# Side-chain changes in a minibinder against a bacterial N-acetyltransferase

The binder covered a surface made mostly of loops on 2,3,4,5-tetrahydropyridine-2,6-dicarboxylate N-acetyltransferase from Gammaproteobacteria. There, the start of the target chain, the end of a helix and a long loop region presented a mix of nonpolar side chains, backbone groups and a few charges. All structures and effects on binding described here were computed, and none was checked by experiment.

Target sequence: MAKLLIMLGAGGHASVLMDMLKRLGLELHAVVSPDRIPSTSLLSGITRIETDELLVNHYSPDQVVLVNGVGSMPGHDVQKKLFLSYSELGYCFLNVVSPQALVSEHVKLGMGVQIMAGAIVQTGAKIGNNSIINSGAIVEHDCIIGSHNHVAPGATLSGGVVTGSSVHIGTGANVIQNITIGDSAIIGAGTTLVKNVGAGQRVIPSAMRFLS

Starting binder, 68 residues: STVERIERILRESKNAKEFIDRAADASAAEVREALRRVGPGQFRHILDAWFQIILGASASESLSDWLN

Computed backbone of the complex, before any changes:
């Protein structure tokens, strides 16, 4: 029997995913949100489940596939915690791949991977559980992306880049070939990364200079 | 053949729902055989959805692993 789709969260990221699900022809059965859903939202009119407890009490893991609609933010672990807690209970997360993404057939995806419109994921790449390859991002050949990563919009990872878990690669960042980025590292927006980054490090781009 | 029909359905489907509906009478083995022949190619967005929603694939089995 086909599983029912339930979205976790109802914010901006959830709306982007809802638009993608519509393009895939997939119907969302319910959304989990403690807040009322504005009438202007794409999620308006969808059955609302107020809490995670209510979802678990009414739906067993074999009845549903989850979509993690909570956006990934650097230094925040809510999105990761949701994935882990539901996975521990046996629930599975849908891989949501945009029809406007280019993903090689030789790419290995984990569970709950999200690949947004305009993203490119090249041959030999591996994308870990609950990771987001955001709009227009490029993951070149043979990259190994850990779990709970966010490759933010427009970021470019050259060939052979390896990341640990819970890494954030900021909007428009560029990472040269064969760089290693340790667990929980944060690469600031617009950074051109040319050296390996250790676990927990936060890298920011050079300060702007004014010449006169 | 059934495999050839599945290949045609995949190429003609405009979204995941259409593939799911049109391939509903095919077995998992028949779909697997067709995909091994043509590859998931440009249809990853359709096939991941089908694999997880219809086959109910677990967190421990990716589409790529299932095809090999």
């Amino acid at each position: 029997m086909a599983k029912l789709l339930i979205m976790l969260g109802a914010g901006g990221h959830a709306s982007v995913l809802m638009d993608m699900l519509k393009r895939l022809g997939l119907e969302l059965h319910a959304v989990v949100s403690p807040d009322r859903i504005p009438s202007t939202s794409l999620l308006s009119g969808i059955t609302r489940i107020e809490t995670d407890e209510l979802l678990v009490n009414h739906y067993s893991p074999d009845q549903v596939v989850l979509v993690n609609g909570v956006g990934s933010m650097p230094g925040h672990d809510v999105q990761k915690k949701l994935f882990l807690s539901y996975s521990e209970l046996g629930y599975c997360f849908l891989n949501v791949v945009s029809p406007q993404a280019l993903v090689s057939e030789h790419v290995k995806l984990g569970m709950g991977v999200q690949i947004m419109a305009g993203a490119i994921v090249q041959t030999g790449a591996k994308i870990g559980n609950n990771s987001i390859i955001n709009s227009g991002a490029i993951v070149e050949h043979d990259c190994i992306i850990g779990s709970h990563n966010h490759v933010a919009p427009g970021a470019t990872l050259s060939g052979g880049v390896v990341t640990g878990s819970s890494v954030h690669i900021g909007t428009g960042a560029n990472v040269i070939q064969n760089i290693t980025i340790g667990d929980s590292a944060i690469i600031g927006a617009g950074t051109t990364l040319v050296k390996n980054v250790g676990a927990g490090q936060r890298v920011i781009p050079s300060a702007m200079r004014f010449l006169s | 053949s059934t495999v050839e029909r599945i290949e045609r359905i995949l190429r003609e489907s405009k979204n995941a729902k259409e593939f799911i509906d049109r391939a509903a009478d095919a077995s998992a083995a028949e779909v697997r055989e067709a995909l091994r022949r043509v590859g998931p190619g440009q249809f990853r967005h359709i096939l991941d959805a089908w694999f997880q929603i219809i086959l109910g694939a677990s967190a421990s089995e990716s589409l790529s692993d299932w095809l090999n």

In the starting model, the binder's fourth helix lay across the site, its second helix began beside target L24, and its C-terminal segment approached target V107 and K108. Each trial was compared with the baseline, meaning the best design up to that point.

1. A16T changed an alanine in the binder's second helix that rested against target L24 and L26 and shared a backbone hydrogen bond with L24. The variant was predicted to bind far worse, and the starting design remained the baseline. No reliable bound arrangement emerged. Threonine is larger than alanine and branches next to the backbone, so it may have crowded this close approach or disturbed the helix.

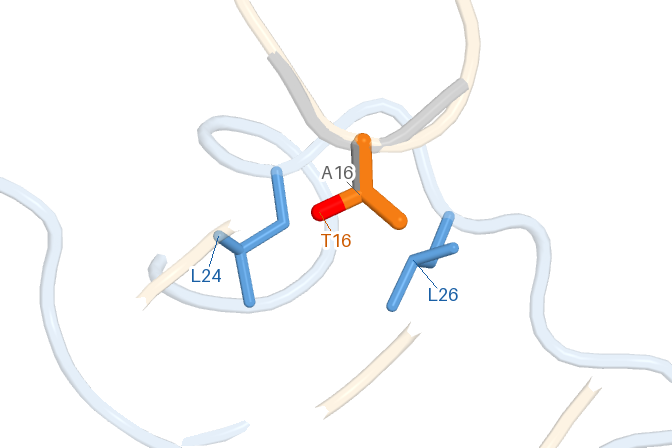
Binder change A16T beside target L24 and L26, with the old side chain in gray, the new one in orange and target residues in blue. In every panel, a dashed line is a polar contact in that particular model; the description keeps to bonds found in a majority of the models.

2. G39Y/S62W placed aromatic rings in two binder loops, where G39 had grazed target E105 and S62 had lightly touched K108 and L109. Predicted binding was much worse, and the pair was dropped. The binder could not be placed with confidence. Added bulk or the loss of glycine's backbone freedom could have been responsible, but the two changes were not separated.

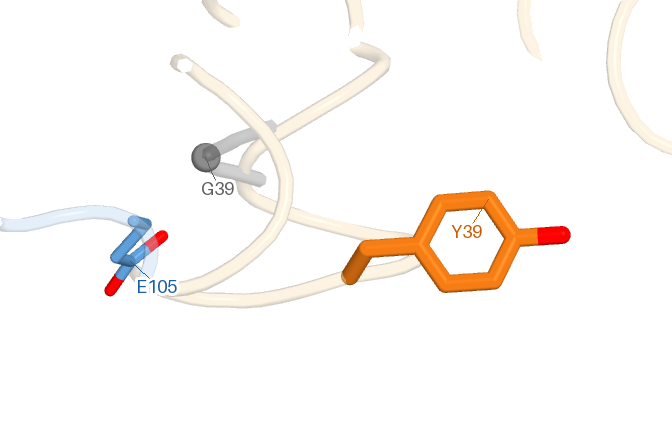
G39Y near target E105, with the variant superimposed on the earlier design's pose.

3. R44Y/I54K altered two residues of the fourth helix. Binder R44 had hydrogen-bonded to the backbone of target V107 and leaned on L109, while binder I54 had contacted target A2. This design was predicted to bind far worse and was not kept. Its position on the target was uncertain. Losing the arginine's hydrogen bond, putting a charge beside a nonpolar contact, or both might account for the result.

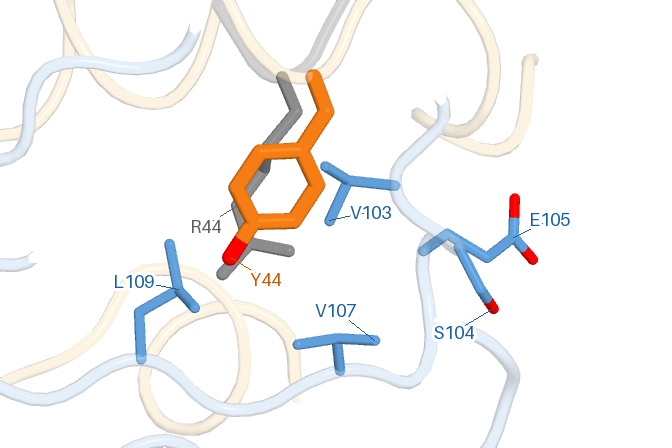
R44Y among target V103, S104, E105, V107 and L109.

4. P40L replaced a binder loop proline that lay against target E105. The variant was predicted to bind better and became the baseline. Leucine kept the contact and added a hydrogen bond to E105 through its own backbone. Proline lacks a backbone NH, so the gain may have come from supplying that donor or relaxing the loop, more than from the leucine side chain itself.

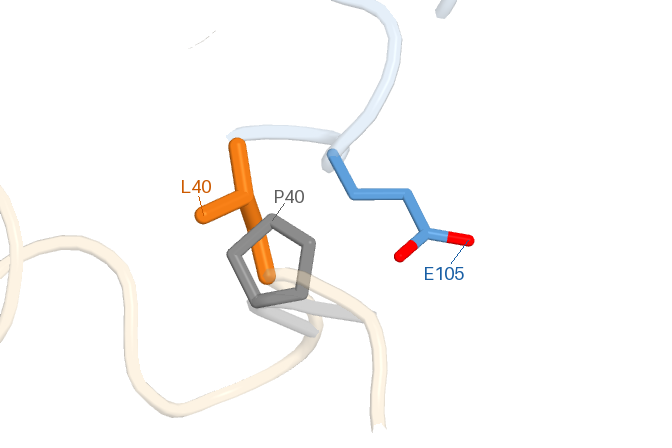
P40L next to target E105.

5. I54M exchanged the branched isoleucine touching target A2 for a more flexible methionine. Predicted binding was about the same, so the baseline kept I54. Methionine also reached A2, suggesting that either nonpolar side chain could cover this small methyl group.

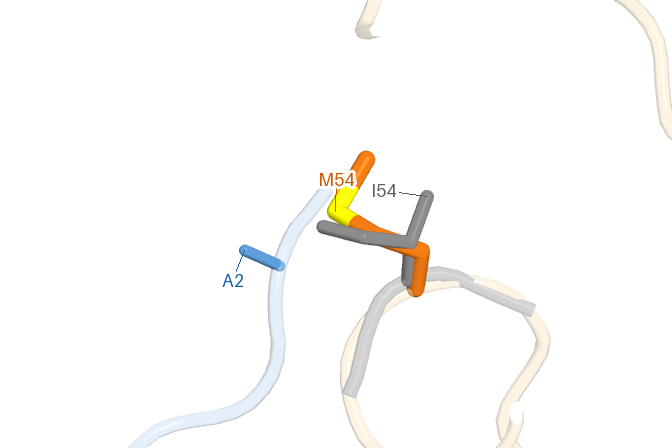
I54M beside target A2.

6. I54L/S62Y combined a leucine at the contact with target A2 and a tyrosine in place of the loop serine that brushed target K108 and L109. The pair was predicted to bind much worse and was discarded. No dependable model of the complex resulted. This was the second large loss involving an aromatic residue at binder position 62, which hinted at limited room there, although an effect of I54L could not be excluded.

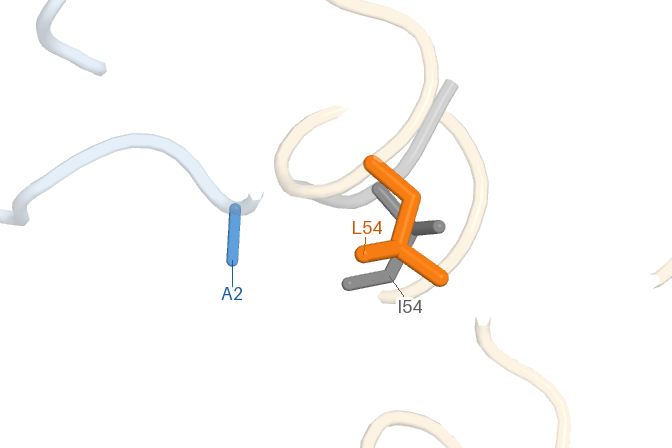
I54L beside target A2.

7. Q52I removed a fourth-helix glutamine that hydrogen-bonded to the backbone of target F93 and N95 and lay against L94 and N95. Binding was predicted to be far worse, leaving the baseline unchanged. The variant had no well-defined placement. An isoleucine side chain cannot form hydrogen bonds, and it probably left this stretch of target backbone without a polar partner.

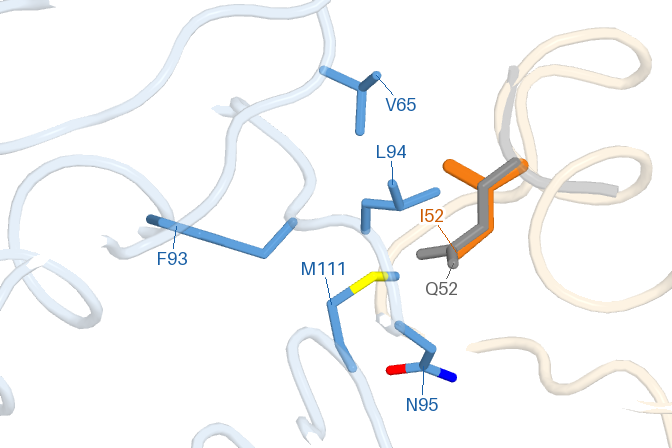
Q52I with target V65, F93, L94, N95 and M111.

8. D48L substituted a nonpolar residue of similar size for the fourth-helix aspartate resting on target N95. The design was predicted to bind far worse and was set aside. Leucine still touched N95 and also reached target V97, so the contacts alone did not explain the loss. One possibility was that the amide of N95 needed a polar neighbor.

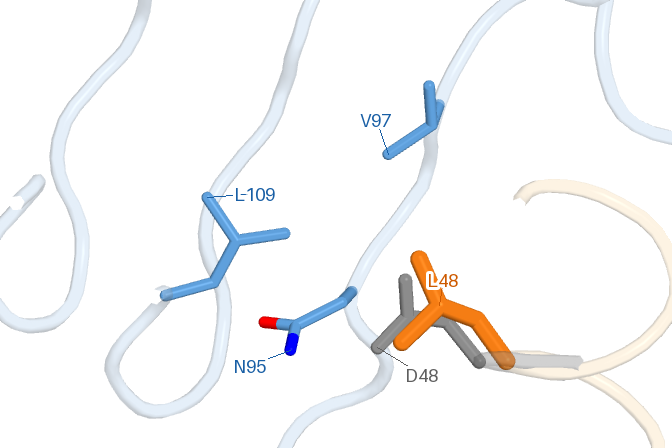
D48L near target N95, V97 and L109.

9. R44E reversed the charge of the arginine that bonded to the backbone of target V107 and contacted L109. The prediction was for much worse binding, and R44 stayed. The models gave no trustworthy bound position. Glutamate is shorter than arginine and cannot donate a hydrogen bond to a backbone carbonyl, which likely cost the binder this attachment.

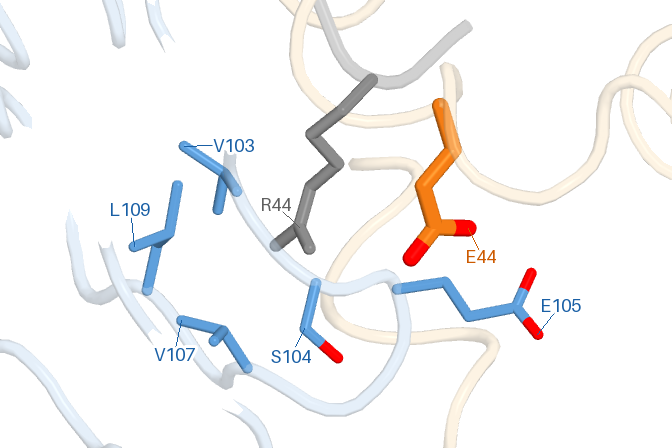
R44E among target V103, S104, E105, V107 and L109.

10. Q52N/S64D shortened the glutamine bonded to the backbone of target F93 and N95, and replaced a fifth-helix serine that now only skimmed target V107 and K108. Together the changes were predicted to bind better, and both joined P40L in the baseline. Binder N52 retained the L94 contact and the bond to the N95 backbone but lost the bond to F93. Binder D64 lay against K108 and hydrogen-bonded to the backbone of target L109. Elsewhere, binder D48 gained a hydrogen bond to target N95, while binder L40 lost its bond and packing with E105. The new polar contacts, including a carboxylate beside a lysine, plausibly outweighed the losses, but neither change could be credited alone.

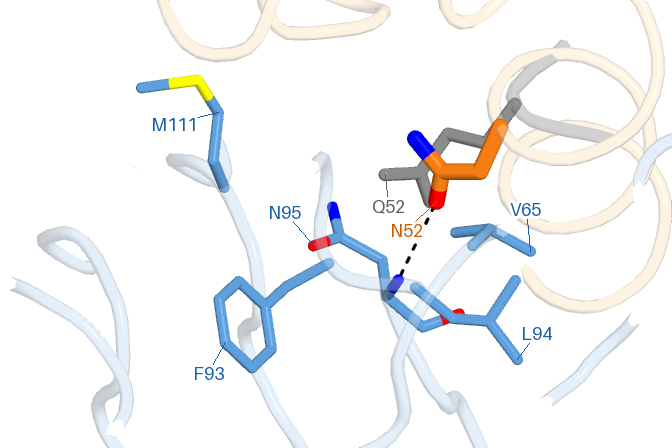
Q52N with target V65, F93, L94, N95 and M111.

11. L40Q put a polar side chain in place of the loop leucine, which by then made only glancing contact with target E105. The variant was predicted to bind about as well as the baseline, and L40 was retained. The backbones of binder Q40 and G41 both formed hydrogen bonds to E105. These bonds may have done little more than replace those the glutamate made with water.

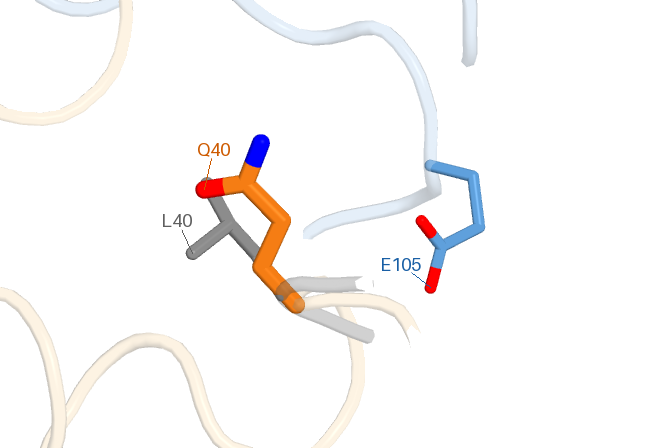
L40Q next to target E105.

12. A57L enlarged a binder loop alanine that just reached target K3. Predicted binding was essentially unchanged, and the change was not adopted. Leucine made no consistent contact with the target, so its extra nonpolar surface probably went unused.

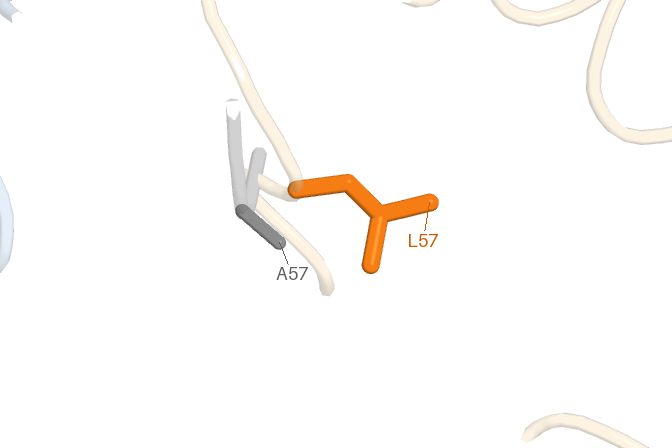
A57L, with no target residue near enough to be drawn.

13. R44Y, this time alone, replaced an arginine that now lay against target V97, V103 and L109 while bonding to the V107 backbone. The design was predicted to bind far worse, and the baseline stood. No convincing complex was obtained. Tyrosine was thus enough to cause a large loss without I54K, at least in this background. Its rigid ring presumably could not mimic a flexible chain that followed the nonpolar surface and ended in a hydrogen-bond donor.

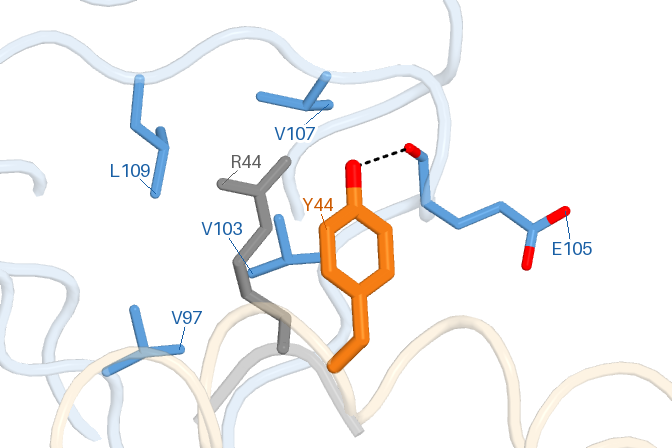
R44Y among target V97, V103, E105, V107 and L109.

14. I54M was repeated on the baseline carrying P40L/Q52N/S64D, in which the isoleucine still contacted target A2. The variant was predicted to bind neither appreciably better nor worse, and I54 remained. Methionine again preserved the A2 contact, consistent with some tolerance of side-chain shape here.

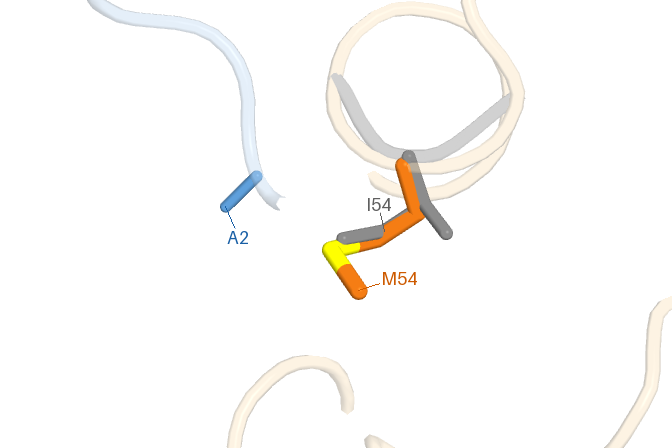
I54M with target A2.

15. N68D added a negative charge to the binder's C-terminal residue, which had no persistent contact with the target. Binding was predicted to be better, and the change was kept. Binder D68 formed a salt bridge with target K108, the lysine that binder D64 also touched. Because asparagine and aspartate are nearly alike in shape, charge attraction was the likely source of the gain.

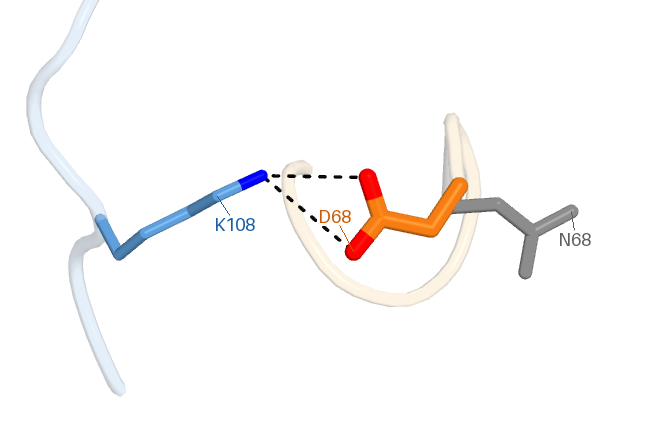
N68D beside target K108.

The best design overall carried P40L/Q52N/S64D/N68D. It was predicted to bind far better than the starting design, and its interface was modeled with confidence.

Final binder: STVERIERILRESKNAKEFIDRAADASAAEVREALRRVGLGQFRHILDAWFNIILGASASESLDDWLD

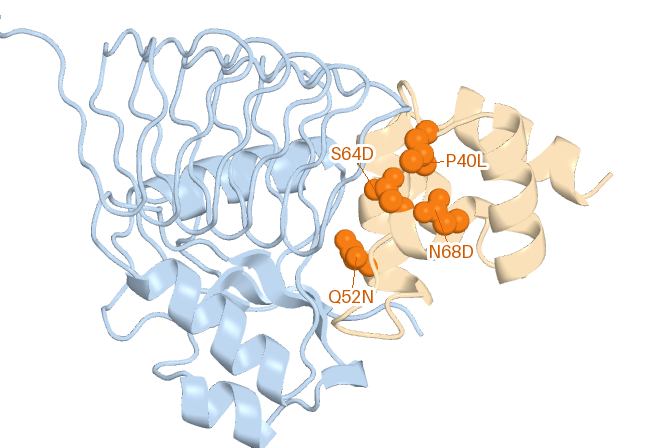
The final complex, with the target in pale blue, the binder in pale orange and the side chains changed by P40L/Q52N/S64D/N68D as orange spheres.

The predictions favored a binder whose fourth helix offered polar partners to the target's long loop region. These were arginine at position 44, spanning target V97, V103 and L109 and bonding to the V107 backbone, aspartate at 48 beside target N95, and an amide at 52 for the N95 backbone. Near target K108 they favored acidic residues, with direct support for D68 and support for D64 only in combination with N52. At binder position 40, leucine was preferred to proline, and glutamine later served about equally.

Nonpolar contacts surrounded these bonds. The predictions favored alanine over threonine at binder position 16, against target L24 and L26, and accepted isoleucine or methionine at 54. Binder H45 covered target L24, V97 and P99, and binder I53 covered A2, L5, L26 and L94, although neither was varied. The changes to avoid, on these predictions, were threonine at 16, tyrosine or glutamate at 44, aliphatic replacements at 48 or 52 and, less certainly, aromatic rings at 62.